# Side-chain replacements in a minibinder against a VbhA domain protein

The target was an antitoxin VbhA domain-containing protein from Actinomycetes, and the binder was a helical miniprotein of 74 residues.

Target sequence: MDTFDIEQRWPDLFEGLEPSQREIVLDTLALGWHEGNEPTRRVVKNLTDYMRGEISADEYLARAIPLPANA

Starting design: MYKLIKREVNKIHKKYEKLPNSEKTLLKAYLDIIALHERLSKEIIKTYSSPKEQELKIVQLAYYIDVGVEKILN

Predicted starting complex, target first:
């Protein structure tokens, strides 16, 4: 991917983010993108849900692992 | 801090890479990830005095853990 366009790709995931939260999300994703880590929709949704305060840090980490309790 | 996060996540990845993806193994990996996040969050708070910098680094920590765990499961 030559262009960092995550918000244009999944604008629905950025709804409800305050400007400072949006900036932190984009800065974080850009850092990984520059290292060759292209984020999936799942990763971006998980991060933005956490930034909006919809999930705790514990739940954010749990969503990365497919535990039976998450089913 | 960034290089440290990647190194620690890789250690967890290698610890569980050879093991079957049973429910027990996944729970153990999750507990290690929780402990890593807690330990490194404490280091971030001690290292940065600015609440904005602390928040940014803690978000970056969680993101790199998530990406690293995704690699373990794929």
């Amino acid at each position: 991917m030559d262009t960092f366009d995550i918000e244009q790709r999944w604008p629905d995931l950025f709804e409800g983010l305050e400007p400072s939260q949006r900036e932190i999300v984009l800065d974080t994703l850009a850092l990984g993108w520059h290292e060759g880590n292209e984020p999936t929709r799942r990763v971006v949704k998980n991060l933005t849900d956490y930034m909006r305060g919809e999930i705790s840090a514990d739940e954010y980490l749990a969503r990365a692992i497919p535990l039976p309790a998450n089913a | 801090m960034y290089k440290l996060i990647k190194r620690e996540v890789n250690k967890i990845h290698k610890k569980y890479e050879k093991l079957p993806n049973s429910e027990k193994t996944l729970l153990k990996a999750y507990l290690d990830i929780i402990a890593l996040h807690e330990r490194l969050s404490k280091e971030i708070i001690k290292t940065y005095s600015s609440p904005k910098e602390q928040e940014l680094k803690i978000v970056q920590l969680a993101y790199y853990i998530d990406v690293g765990v995704e690699k373990i499961l794929n």

All structures and binding outcomes described here were predicted by computation rather than measured.

The starting design laid its third helix across a largely helical surface, running from target I24 and T28 past Y60 to P66. Its second helix rested against the target between D58 and P68, and its first reached target E35. Each step was made on the running best, initially this design, and compared with it.

## Step 1: A62->M

Binder A62, in helix 3, rested against target Y60. With methionine there, the binder was predicted to bind about as before, and the replacement was not kept. The longer side chain reached target Y50 and A57, and its backbone hydrogen-bonded to Y60, without evident benefit.

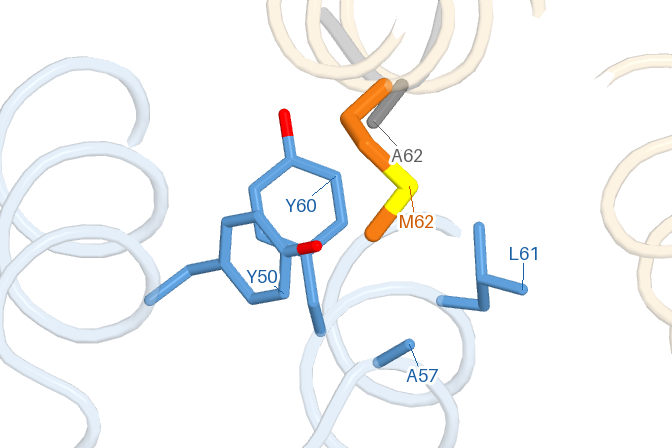
A62->M beside target Y50, A57, Y60 and L61, with the old side chain gray, the new one orange and target residues blue. Each close-up shows one of several predicted models, with close polar atoms joined by dashes; only those that persist from model to model count as bonds in the text.

## Step 2: D66->Y

Binder D66, in helix 3, formed a salt bridge with target R42, hydrogen-bonded to N46 and touched Y60 and A64. The tyrosine form was predicted to grip far more tightly and became the running best. Y66 hydrogen-bonded to target R42 and N46 and lay against N46, Y60, R63 and A64. Combining a broad ring with a polar tip probably outweighed the lost charge pairing.

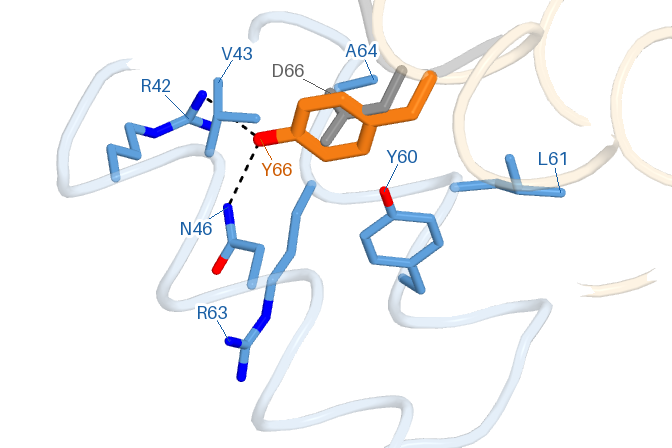
D66->Y among target R42, N46, Y60, R63 and A64.

## Step 3: H37->F/S49->G

Binder H37, in helix 2, touched target L61, while binder S49, in a loop, made no lasting contact. The pair's computed affinity roughly equalled that of the running best, and neither replacement was retained. F37 additionally reached target A57, while binder V59 lost target Y50.

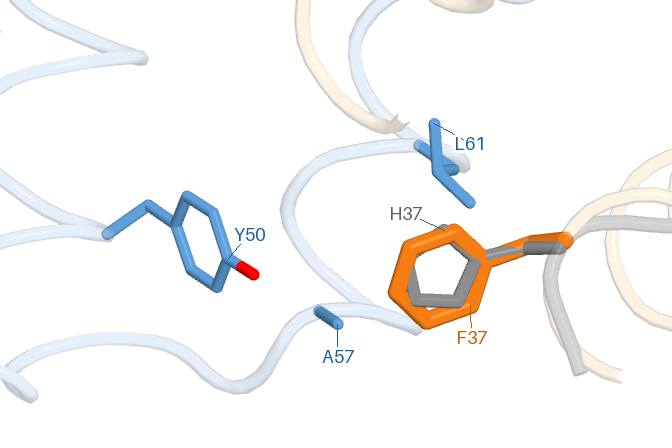
H37->F near target Y50, A57 and L61.

## Step 4: L73->V

Binder L73, at the end of helix 3, met target P66. As for the valine variant, modelled binding was much the same, so leucine stayed. Valine still reached the proline, suggesting that a shorter nonpolar group sufficed.

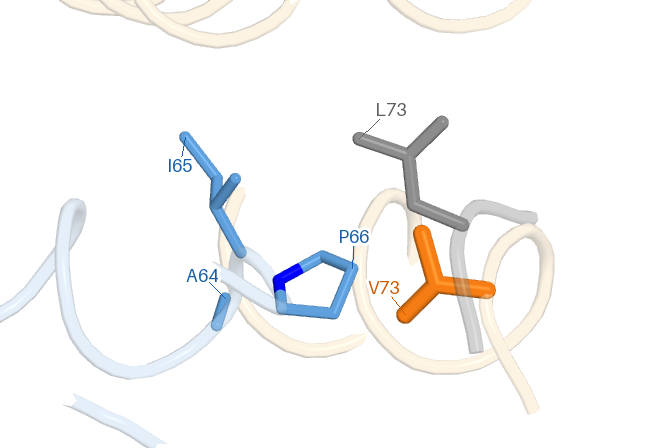
L73->V near target A64, I65 and P66.

## Step 5: V59->L/Y66->L

In helix 3, binder V59 touched target I24, Y50 and M51, and binder Y66 hydrogen-bonded to target R42 and N46. The predicted binding outlook was strongly negative, and the pair was discarded. L59 added target L47, but L66 lost both hydrogen bonds and the contact with target R63. That loss was the likelier cause, although the replacements were not tested separately.

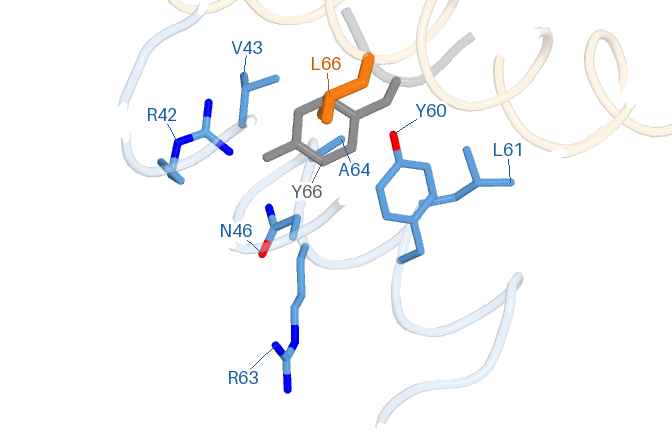
Y66->L among target R42, V43, N46, Y60 and A64.

## Step 6: Y64->F/V67->I

Binder Y64 only grazed target L31, G32 and E35, and binder V67, also in helix 3, had no steady partner. Together the replacements improved predicted affinity and were carried forward. F64 settled against target L31 and G32, I67 reached target N37, and binder Y63 gained target V43 and L47. Closer packing plausibly helped, though neither replacement could be credited alone.

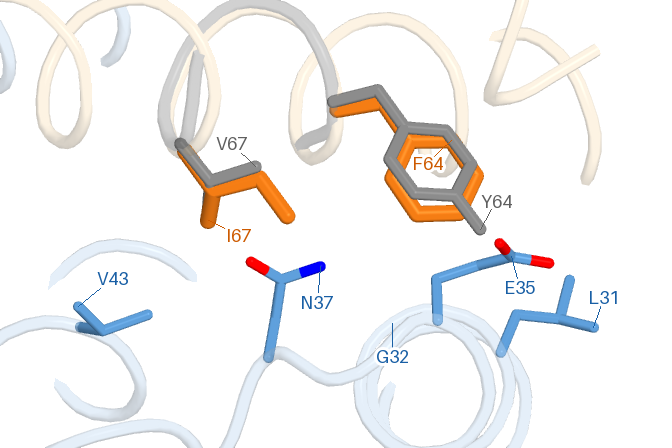
Y64->F/V67->I near target L31, G32, E35 and N37.

## Step 7: A29->I

Binder A29, in helix 2, made no persistent contact with the target. Once isoleucine was in place, the binder was predicted to bind more tightly, and it became the running best. I29 also stood clear of the target, so the contacts did not explain the gain. Better packing within the binder was one possibility.

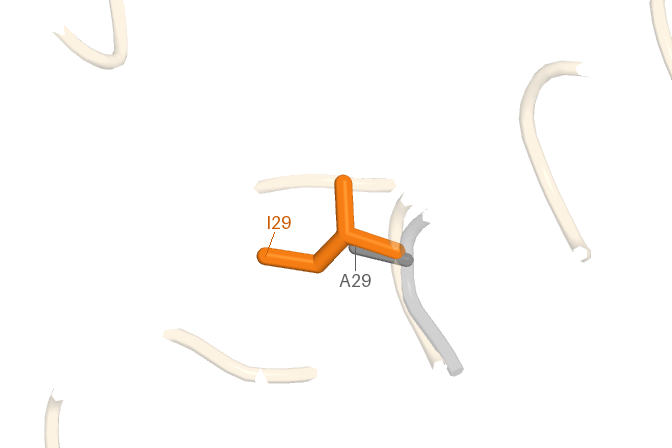
A29->I, with no target residue close enough to be drawn.

## Step 8: H37->F

Binder H37, still against target L61, was now replaced alone. The phenylalanine form gripped about as tightly in the prediction and was not kept. As in step 3, reaching target A57 apparently added little.

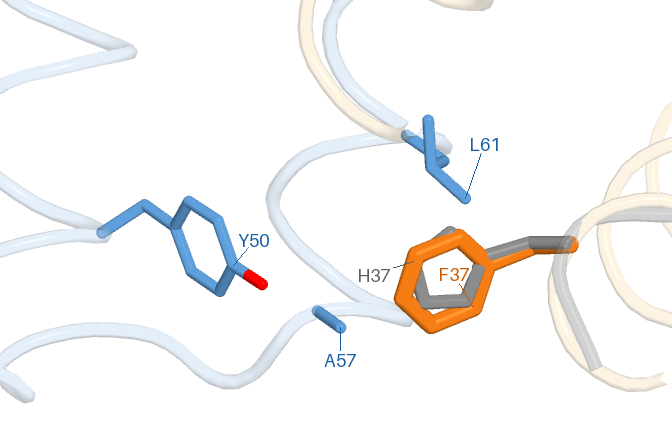
H37->F beside target Y50, A57 and L61.

## Step 9: Y66->S/V69->T

Binder Y66 spanned target R42, V43, N46, Y60, R63 and A64, and binder V69, a turn further along, touched target A64. The variant's computed affinity trailed that of the running best, which stood. T69 kept its contact, but S66 touched only target Y60, suggesting that a hydroxyl on so short a side chain could not stand in for tyrosine.

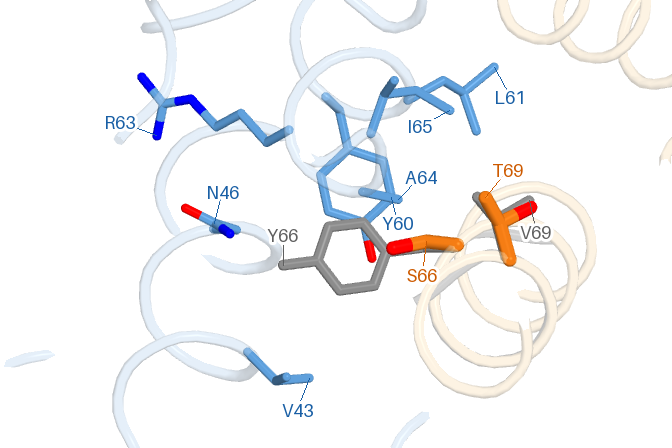
Y66->S/V69->T among target V43, N46, Y60, A64 and I65.

## Step 10: E55->I

Binder E55, early in helix 3, leaned on target I24. With isoleucine, expected binding resembled that of the running best, and glutamate remained. I55 merely brushed I24, so its greater hydrophobicity probably found little use.

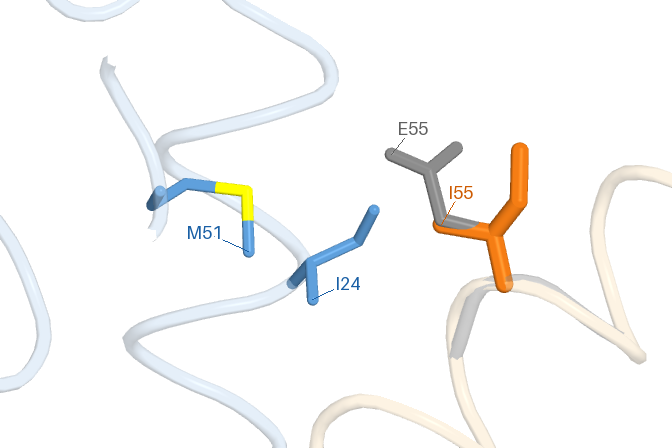
E55->I near target I24 and M51.

## Step 11: I58->V

Binder I58, in helix 3, made only glancing contact with target Y50. The computed outlook for binding was neutral, and the replacement was set aside. Valine's contact was equally marginal, consistent with a peripheral position.

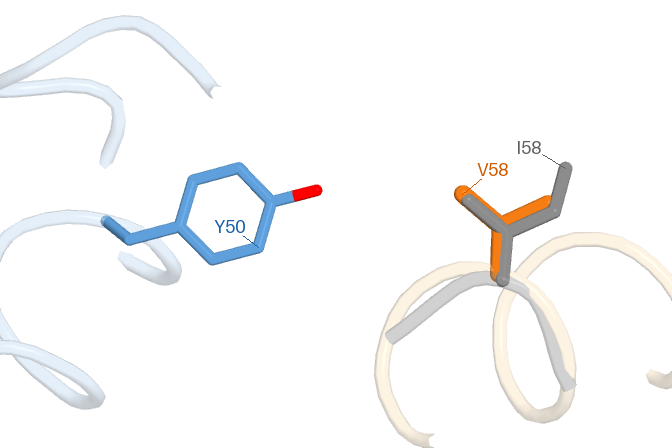
I58->V beside target Y50.

## Step 12: Y2->H/A62->W

Binder Y2, in helix 1, touched target E35 and hydrogen-bonded to N37, while binder A62 sat against target Y50 and Y60. The pair greatly weakened predicted affinity and was dropped. H2 lost the hydrogen bond, whereas W62 formed one to target Y50 and reached A57 and L61. Either the lost bond or the indole's bulk may have been responsible. Methionine had been tolerated at binder position 62, so some extra size was acceptable there.

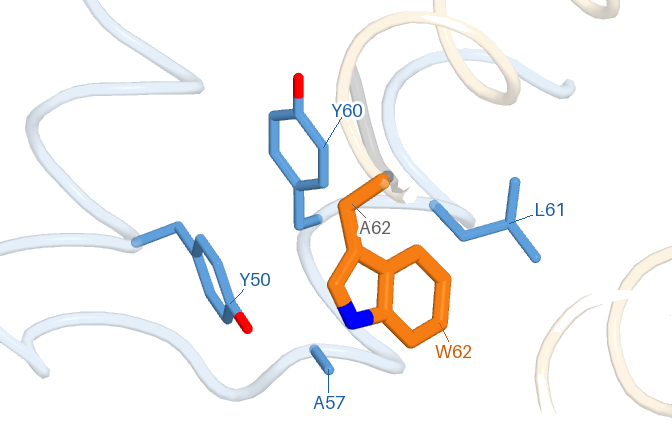
A62->W among target Y50, A57, Y60 and L61.

## Step 13: L56->R/Y66->R

Binder L56, in helix 3, touched target I24, and binder Y66 hydrogen-bonded to target R42 and N46. With both arginines installed, the binder was predicted to bind more loosely, and neither was kept. R56 formed salt bridges with target E23 and D27. R66 preserved much of the packing and bonded to the backbone of target Y60, but lost tyrosine's hydrogen bonds and put positive charge near target R42. Those costs may have outweighed the new bridges.

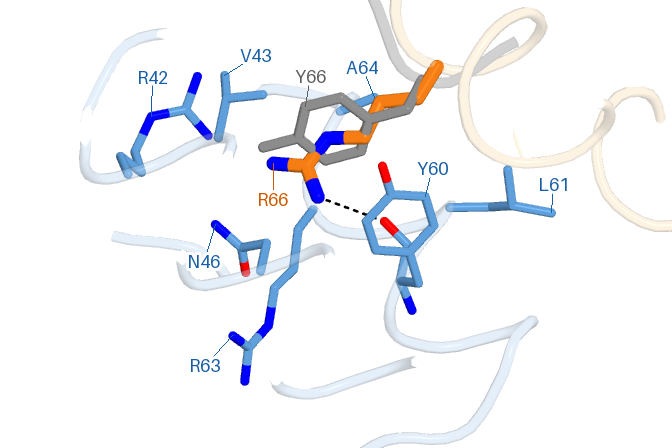
Y66->R among target R42, N46, Y60, R63 and A64.

## Step 14: I65->P

Binder I65, within helix 3, lay against target L61. The proline form was modelled to grip far less tightly and was rejected. P65 had no steady contact, the binder shifted on the target, and binder Y2 and L26 lost contacts. Proline lacks a backbone amide hydrogen and probably distorted the main binding helix.

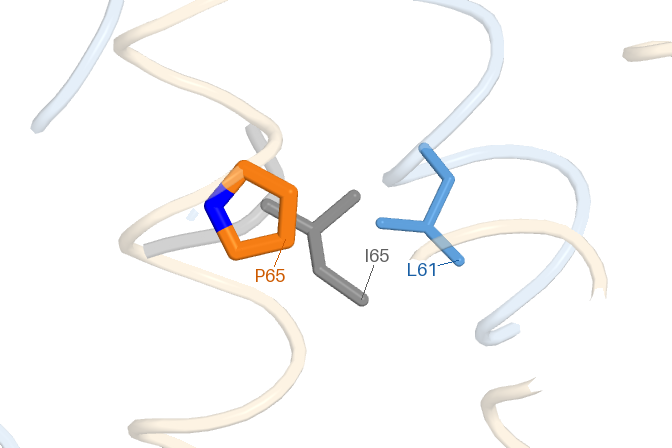
I65->P beside target L61.

## Step 15: Y63->W

Binder Y63, in helix 3, nestled among target T28, L29, V43 and L47. The affinity predicted for tryptophan fell far below that of the running best, so tyrosine stayed. W63 exchanged target V43 for G32, and binder Y2 lost its hydrogen bond to target N37. The larger ring probably fitted this site poorly.

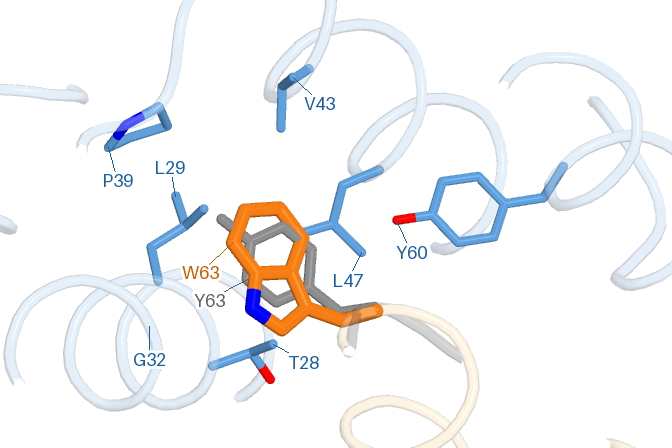
Y63->W among target T28, L29, G32, V43 and L47.

## Step 16: I58->R/V59->R

Binder I58 skimmed target Y50, and binder V59 touched target I24 and M51. For this pair, modelled binding was looser, and the running best stood. R58 remained marginal, R59 traded target I24 for Y50, and binder E55, Q60 and Y63 each lost a contact. A long, charged side chain at position 59 probably suited the nonpolar patch poorly, although its effect was not isolated.

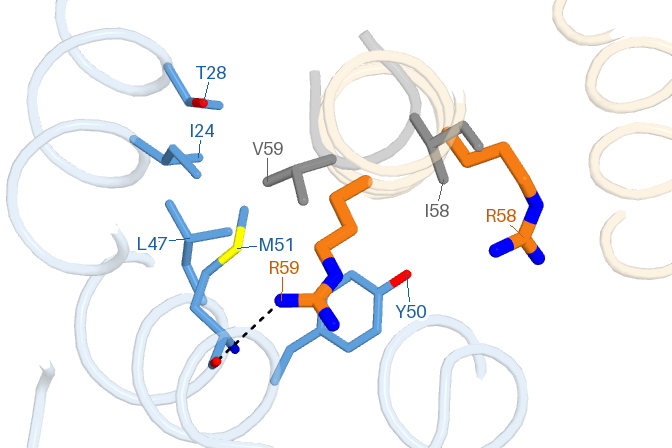
I58->R/V59->R near target I24, L47, Y50 and M51.

## Step 17: Y30->A/I33->V

In helix 2, binder Y30 hydrogen-bonded to the backbone of target D58 and touched target A62 and I65, while binder I33 met target L61. The predicted binding outlook was positive, and both replacements were carried forward. A30 scarcely reached target I65, and V33 kept L61. Binder L27, V59 and F64 gained target L67, Y50 and G32, respectively. Less bulk may have let the binder seat better, but the gain could be assigned only to the pair.

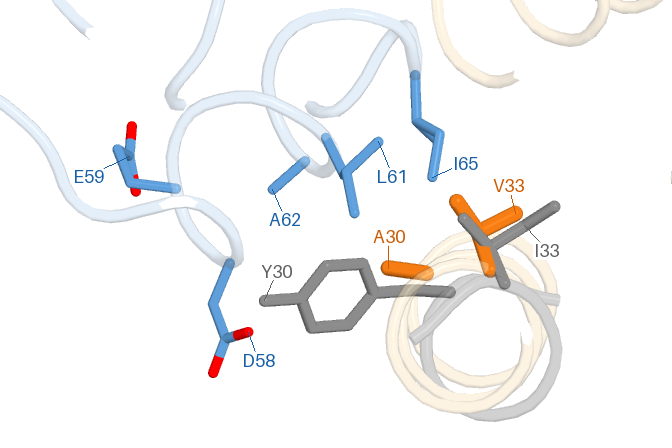
Y30->A/I33->V near target D58, L61, A62 and I65.

## Step 18: Y66->E

Binder Y66 still hydrogen-bonded to target R42 and N46 amid extensive packing. Glutamate sharply weakened computed affinity and was not adopted. E66 formed a salt bridge with target R42 and a hydrogen bond to Y60, but lost N46 and R63, and helix 2 lost some contacts. As with the original aspartate, a complementary charge seemed a poor substitute for the phenol ring.

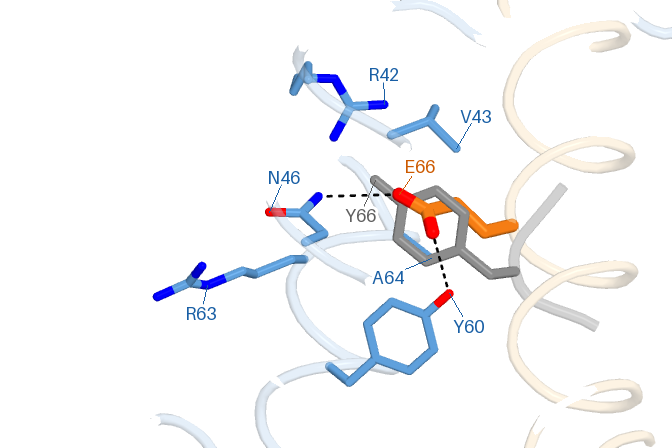
Y66->E among target R42, V43, N46, Y60 and A64.

## The final design

The best design overall came from step 17 and carried A29->I/Y30->A/I33->V/Y64->F/D66->Y/V67->I. It was predicted to bind far better than the start, with a confidently modelled interface.

Final sequence: MYKLIKREVNKIHKKYEKLPNSEKTLLKIALDVIALHERLSKEIIKTYSSPKEQELKIVQLAYFIYIGVEKILN

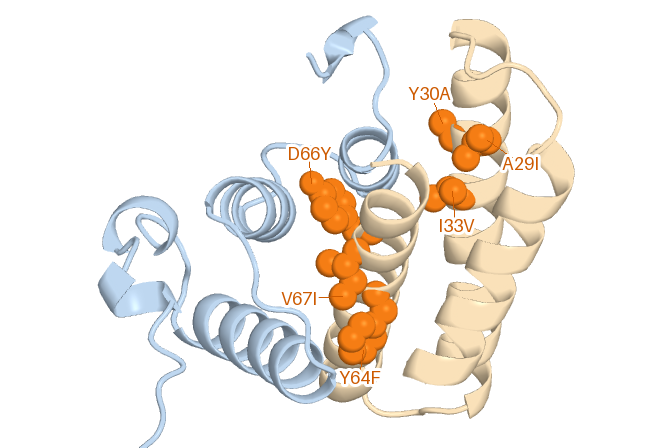
The final complex, with the target pale blue, the binder pale orange and side chains that differ from the start as orange spheres.

## What the target wants from a binder

The predictions favored an interface carried by an unbroken helix 3. The clearest preference was for tyrosine at binder position 66, hydrogen-bonding to target R42 and N46 while packing against Y60, R63 and A64. Tyrosine also suited binder position 63, against target T28, L29, V43 and L47, and valine suited position 59, against target I24, Y50 and M51. Binder F64 and I67 were favored as a pair. In helix 2, the predictions preferred isoleucine at 29, away from the target, and the smaller A30 and V33 together.

They argued against proline at binder position 65, tryptophan at 63 and acidic residues at 66. Paired replacements cast less certain doubt on leucine, serine or arginine at 66, arginine at 59, and histidine at 2 combined with tryptophan at 62. Binder positions 37, 55, 58 and 73 tolerated the single replacements tried. Overall, the predictions favored well-fitted aromatic and nonpolar side chains, and extra contacts or salt bridges alone did not ensure a gain.